The target was the Rho-binding antiterminator from Flammeovirga.

Target sequence: MSENKNYKPIACATYDQYEIWAMHGTLLHFQLKNREIEAKIKTLIVEEKVEYAVLDNTEKVRLDEIVEVKEVKI

Starting nanobody (VHH), numbered sequentially along the chain: QVQLQESGGGLVQAGGSLRLSCAASGSTVSEAIMTWYRQAPGKQREWVATMTRSGRTYYASSVEGRFTLSRDNAKNTVYLQMNSLKPEDTAVYYCNLFRRGVNYWGQGTQVTVSS

The two are predicted to dock like this:
């Protein structure tokens, strides 16, 4: 069950950046409050007005829970 | 099955214009991220322009102000209007459709800009 009553949509430019990263299959490092994830964004979805990144590790992450994202470069 | 058909390439003099088209079938362009890339001989493929699902457009710095990406949903087609063309714009231009985690590619169209 989603905790989405307090979701605040992220900036449109940031949403676009996430879509572009998904399109390119960019490997990303996500900083959340209590954990870190290294993954590619498979796609973005909206459920009940909450924006999520669906990751290639099958995890679904709310965009407003992401503290920082960086490209993982070789 | 998703197919992309590119057209509009050709030979043009520097300072001239071309409009490239990418007609899609099997997927809807307004529900996808539509991107143009280009690749010149001996160079890596270069990103040119992207239209997100919302219709916002983004351009590589080398083409901003000269190229315009647009979408005609009734024809399920995206266009790349290329103005003030330079010899360094010479490349094969590729259309890409990204939807639901999958990239689909066109076969490319040659653009040649002579001085």
């Amino acid at each position: 069950m989603s905790e989405n009553k307090n979701y605040k949509p992220i900036a449109c430019a940031t949403y676009d950046q996430y879509e572009i990263w998904a399109m390119h299959g960019t490997l990303l490092h996500f900083q959340l409050k209590n954990r870190e994830i290294e993954a590619k964004i498979k796609t973005l979805i909206v459920e009940e007005k909450v924006e999520y990144a669906v990751l290639d590790n099958t995890e679904k992450v709310r965009l407003d829970e992401i503290v920082e994202v960086k490209e993982v470069k070789i | 099955q998703v197919q992309l058909q590119e057209s509009g390439g050709g030979l043009v003099q520097a300072g001239g214009s071309l409009r490239l088209s990418c007609a899609a079938s099997g997927s809807t362009v307004s529900e996808a991220i539509m991107t143009w890339y280009r690749q010149a001989p001996g160079k890596q493929r270069e990103w040119v322009a992207t239209m997100t699902r919302s219709g916002r457009t983004y351009y590589a710095s080398s083409v901003e102000g000269r190229f315009t990406l647009s979408r005609d949903n009734a024809k399920n087609t995206v266009y790349l209007q290329m103005n003030s063309l330079k010899p360094e714009d010479t490349a094969v231009y590729y259309c890409n459709l990204f939807r639901r985690g999958v990239n689909y590619w066109g076969q490319g169209t040659q653009v040649t800009v002579s001085s």

All structures and binding effects here were predicted from modelled interfaces, and none was measured.

## Step 1: p.Phe98Ile

This change put isoleucine in place of Phe98 in the binder's CDR3. The starting nanobody could not be placed reliably on the target, so the ring's partners were unknown. The variant ranked worse and was dropped. Its own placement was also uncertain, leaving no contacts to explain the result.

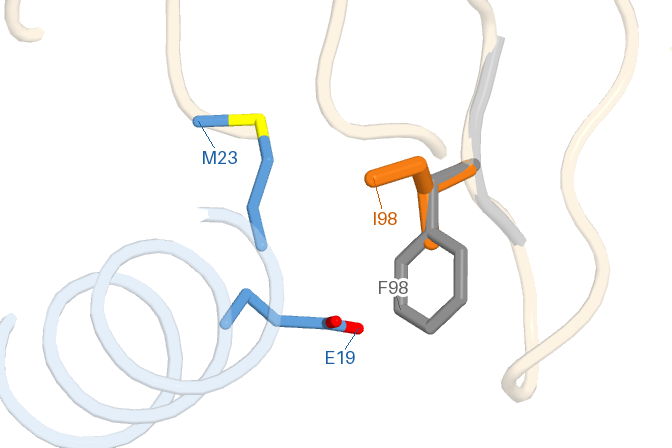
Binder p.Phe98Ile, with the old binder laid onto the new pose, the old side chain gray, the new one orange, and target Glu19 and Met23 blue. The close-ups each come from a single predicted structure, whose polar contacts are dashed; some don't hold up in repeat predictions, and the text doesn't count them.

## Step 2: p.Arg100Ser

Arg100 in CDR3, likewise without known partners, became a small, neutral serine. The ranking hardly moved, and the parent sequence was retained. The binding mode remained unresolved.

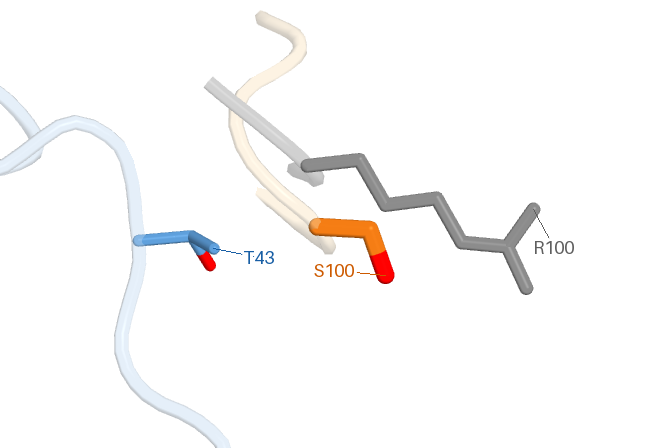
Binder p.Arg100Ser with target Thr43.

## Step 3: p.Phe98Tyr

Tyrosine added a hydroxyl to the ring of binder Phe98, whose contacts were still undefined. The change was expected to hurt and was not kept. No dependable pose emerged to show why.

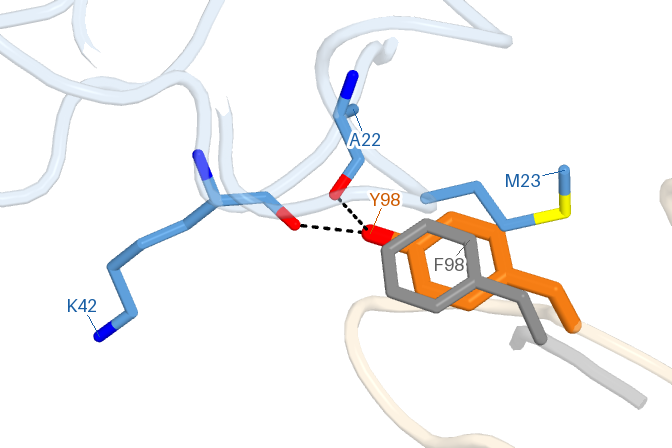
Binder p.Phe98Tyr with target Ala22, Met23 and Lys42.

## Step 4: p.Tyr58Leu

In CDR2, Tyr58 had no established contacts when leucine replaced it. The variant ranked lower and was set aside. With its placement unsettled too, the cost could not be traced to either the lost ring or the lost hydroxyl.

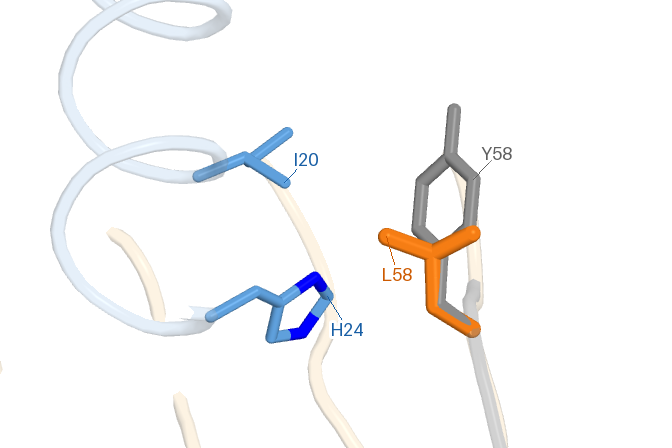
Binder p.Tyr58Leu with target Ile20 and His24, the old binder laid onto the new pose.

## Step 5: p.Asn103His

Histidine replaced Asn103, a CDR3 residue with no assignable partner. The variant ranked far better and became the parent sequence.

The nanobody now had a well-defined pose, in which His103 lay against target Met23 and hydrogen-bonded to its backbone. Asparagine can also donate a hydrogen bond, but histidine offers a broader, flat surface for packing. That combination may have anchored CDR3 on this helical part of the target.

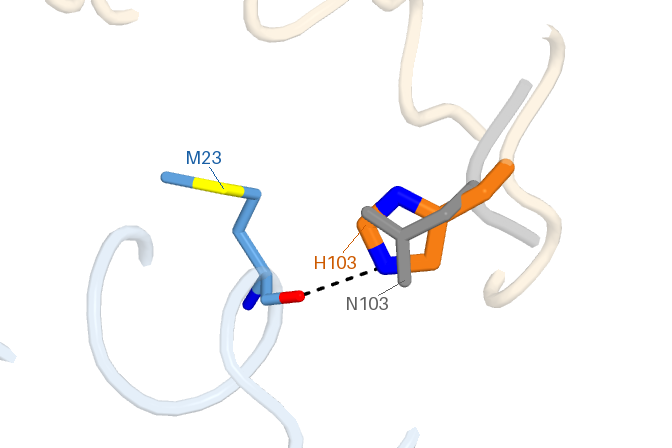
Binder p.Asn103His with target Met23.

## Step 6: p.Arg56Tyr

Arg56 in CDR2, which formed a salt bridge with target Asp16 and rested against target Cys12, was changed to tyrosine. The result was expected to be a much weaker binder and was discarded. Tyr56 only grazed Asp16, and both earlier interactions were gone. A neutral, rigid ring was probably a poor substitute for a flexible positive side chain beside a carboxylate.

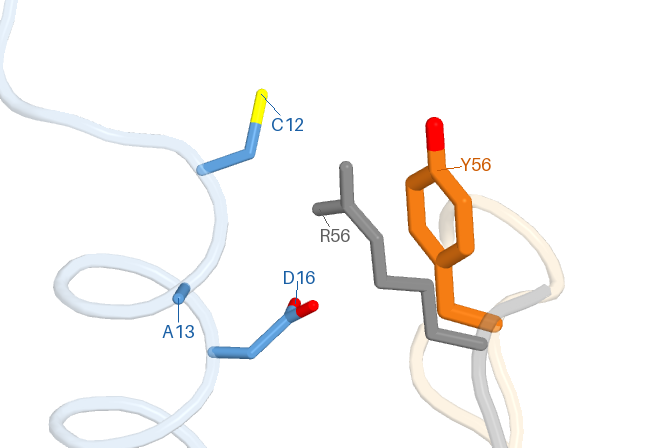
Binder p.Arg56Tyr with target Cys12, Ala13 and Asp16.

## Step 7: p.Arg56Ile

The same arginine, the partner of target Cys12 and Asp16, next became isoleucine. This ranked far lower, so Arg56 stayed. Ile56 made contact with Asp16 but could not pair with its charge, and binder Arg53 lost its hydrogen bond to the backbone of target Leu44. Both replacements at position 56 removed the salt bridge, making that the likeliest shared cause.

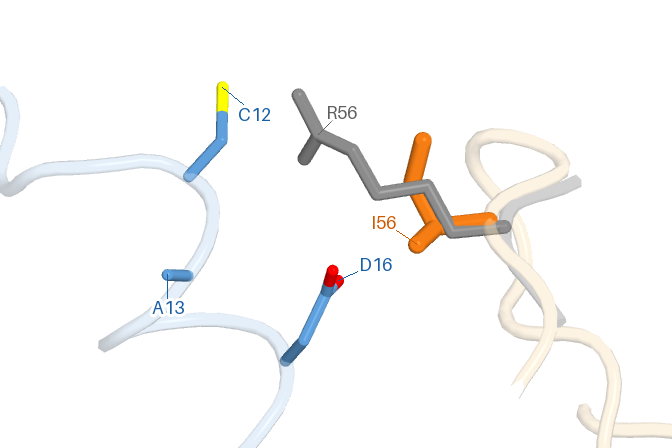
Binder p.Arg56Ile with target Cys12, Ala13 and Asp16.

## Step 8: p.Phe98Leu

Leucine replaced binder Phe98, which in the parent sequence now sat against target Ala22 and Met23. The change was expected to hurt greatly and was rejected. The complex no longer had a reliable pose. Leucine is also hydrophobic, so the result suggested that the ring's size and flat shape mattered.

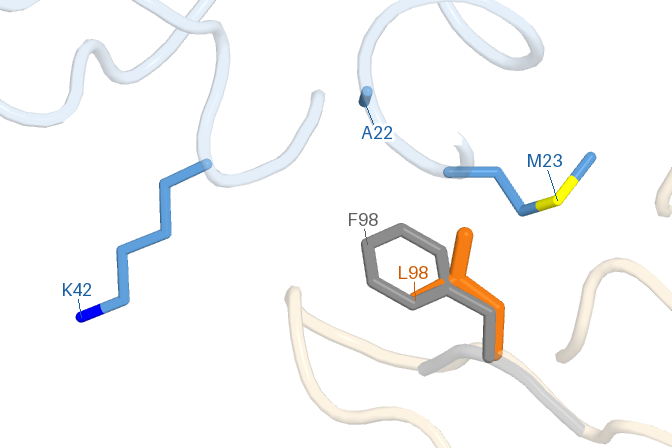
Binder p.Phe98Leu with target Ala22, Met23 and Lys42, the variant laid onto the earlier design's pose.

## Step 9: p.Gly101Leu

Gly101 in CDR3 lightly brushed target Lys42 and Thr43 before being changed to leucine. The variant ranked far worse, and glycine was retained. No trustworthy placement remained. A bulky side chain may have crowded the target strand, or the loop may have needed backbone angles that glycine adopts more easily.

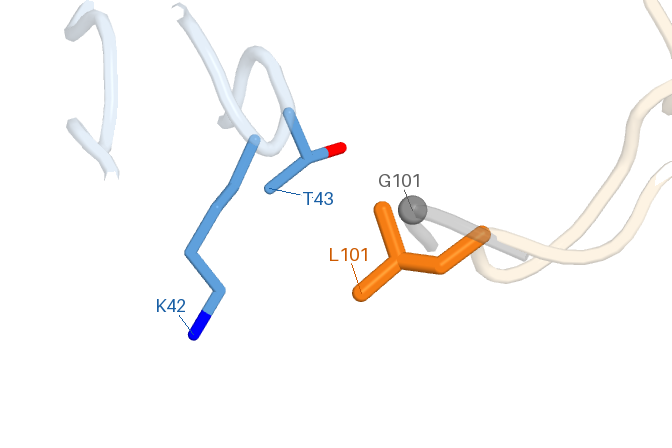
Binder p.Gly101Leu with target Lys42 and Thr43.

## Step 10: p.Phe98Pro

Proline took the place of binder Phe98 and its ring against target Ala22 and Met23. This design ranked much lower and was dropped.

Pro98 reached only Met23, and the pose shifted. Binder Ile33 left target Glu19 and Met23 for Asp16, while binder Thr50 also lost Met23. Binder Arg53 gained a salt bridge to Asp16, and binder Tyr58 met target His24. These gains apparently did not offset the poorer packing around Met23, and proline may also have strained the backbone.

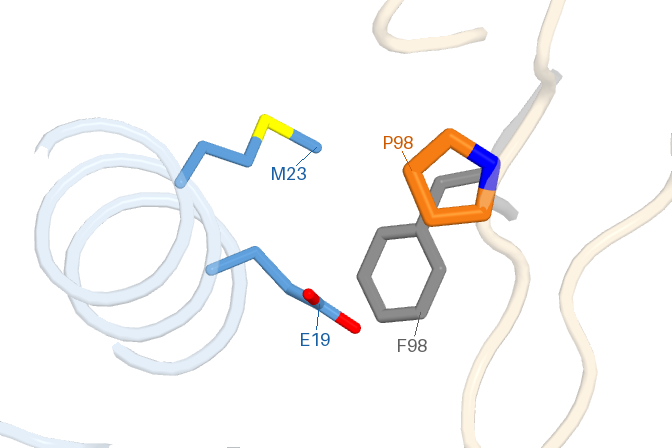
Binder p.Phe98Pro with target Glu19 and Met23, the old binder laid onto the new pose.

## Step 11: p.Arg53Tyr

Tyrosine replaced Arg53 in CDR2. The arginine had lain along target Glu19, formed a salt bridge with it and hydrogen-bonded to the backbone of target Leu44. The variant was expected to be a far weaker binder and was not carried forward. Its pose was uncertain, plausibly because tyrosine could not reproduce arginine's link between an acidic helix residue and a nearby strand.

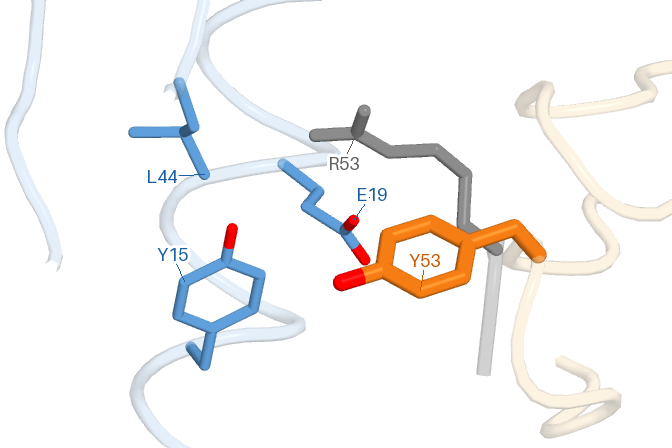
Binder p.Arg53Tyr with target Tyr15, Glu19 and Leu44.

## Step 12: p.Thr52Val

Thr52 in CDR2 hydrogen-bonded to target Asp16 and contacted both Asp16 and Ile20. Valine kept its branched shape but exchanged the hydroxyl for a methyl group. The variant ranked higher and became the parent sequence, with His103 retained.

Val52 nestled against target Asp16 and Glu19. The threonine's hydrogen bond disappeared, as did one from binder Ser54 to Asp16. Nonpolar packing may have been worth more here than those bonds, since burying a hydroxyl costs it its interactions with water.

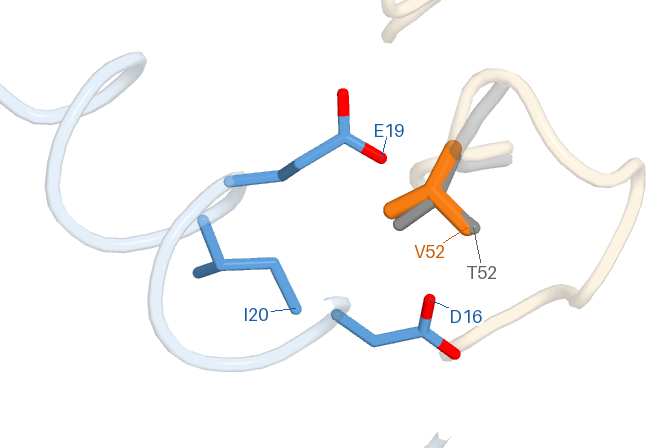
Binder p.Thr52Val with target Asp16, Glu19 and Ile20.

## Step 13: p.Phe98Leu

With Val52 in place, leucine was again substituted for binder Phe98, which still lay over target Ala22 and Met23. The design ranked far worse, so phenylalanine remained. The pose once more became unreliable, suggesting that the CDR2 change had not relieved the dependence on this ring.

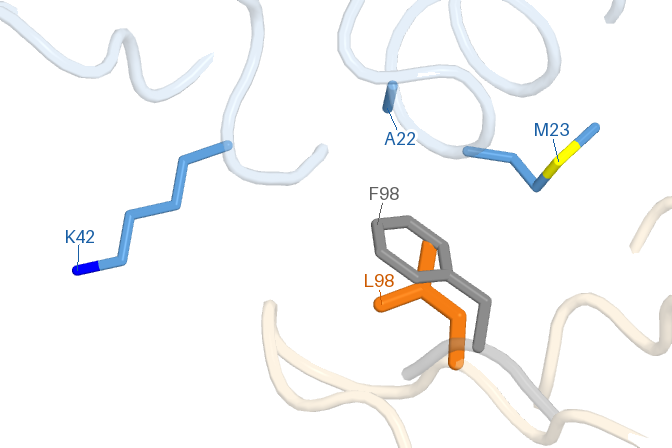
Binder p.Phe98Leu with target Ala22, Met23 and Lys42.

## Step 14: p.Arg100Ile

Binder Arg100, in only glancing contact with target Lys42 and Thr43, became isoleucine. The two designs ranked about the same, and the parent sequence stood.

Ile100 settled against Lys42. Hydrogen bonds appeared between the backbones of binder Gly101 and target Lys42, and from the backbone of binder Arg53 to target Glu19, without evident benefit. Together with the earlier serine result, this suggested that the side chain at position 100 contributed little.

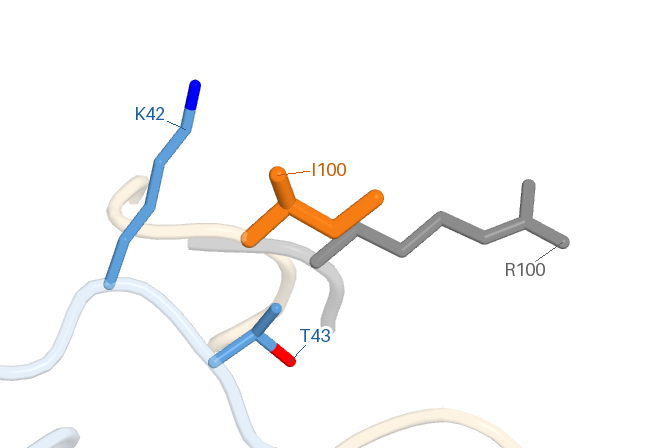
Binder p.Arg100Ile with target Lys42 and Thr43.

## Step 15: p.Ile33Met

Ile33 in CDR1, seated against target Glu19 and Met23, was changed to the longer methionine. This was expected to hurt, and isoleucine was kept. Met33 preserved both contacts and reached target Ile20 as well, but binder Val52 lost touch with Glu19. The flexible chain may have disturbed neighbouring packing or cost more to hold in place.

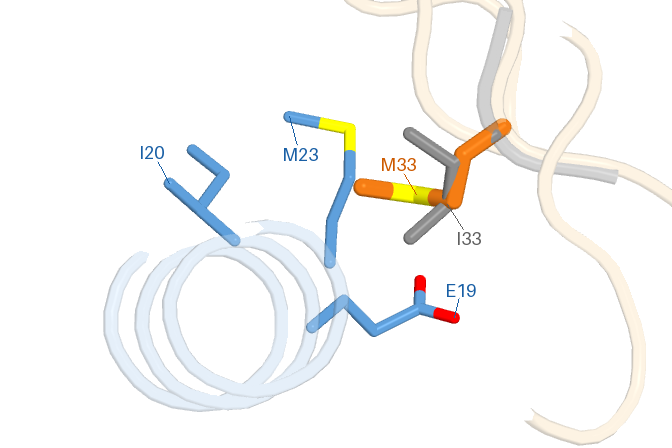
Binder p.Ile33Met with target Glu19, Ile20 and Met23.

## Step 16: p.Thr35Ala

Thr35 in CDR1, which just skimmed target Met23, was shortened to alanine. The change was expected to help and was carried forward.

Ala35 remained at the fringe of Met23, while the backbone of binder Arg53 gained a hydrogen bond to target Glu19. The smaller residue may have let its neighbours settle more comfortably. The same bond had brought no gain in step 14, however, so the contacts did not fully explain the result.

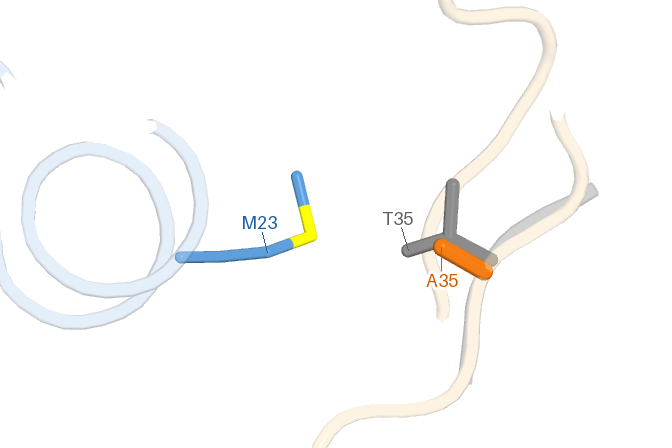
Binder p.Thr35Ala with target Met23.

## What the predictions favored

The best design, p.Thr35Ala/p.Thr52Val/p.Asn103His, ranked far better than the start and had a confidently predicted interface.

Final sequence: QVQLQESGGGLVQAGGSLRLSCAASGSTVSEAIMAWYRQAPGKQREWVATMVRSGRTYYASSVEGRFTLSRDNAKNTVYLQMNSLKPEDTAVYYCNLFRRGVHYWGQGTQVTVSS

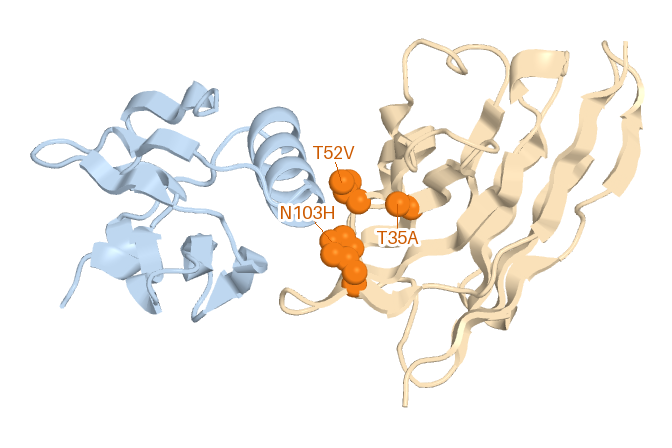
The whole final complex, with the target pale blue, the binder pale orange and the side chains that differ from the start as orange spheres.

The predictions favored a binder that surrounded target Met23, here with Ile33, Thr50, Phe98 and His103. Histidine at 103, combining packing with a hydrogen bond to the target backbone, gave the largest gain. Position 98 preferred a plain aromatic ring: leucine and proline ranked far lower, and isoleucine and tyrosine ranked lower before a pose was established.

Target Asp16 and Glu19 were best met by positive side chains, binder Arg56 and Arg53 respectively. Compact nonpolar residues suited the nearby binder positions, with valine preferred at 52, isoleucine at 33 and alanine at 35. Binder Tyr58 hydrogen-bonded to Asp16 and lay against target Ile20, while framework Trp47 contacted target His24 but was never varied.

Beside the target strand, the predictions favored glycine at binder position 101, whose backbone bonded to that of target Lys42 in the final design, and were indifferent to the changes tried at 100. They argued against removing either CDR2 arginine, replacing Phe98, adding bulk at 101, lengthening Ile33 or trading Tyr58 for leucine, even where a change brought new contacts.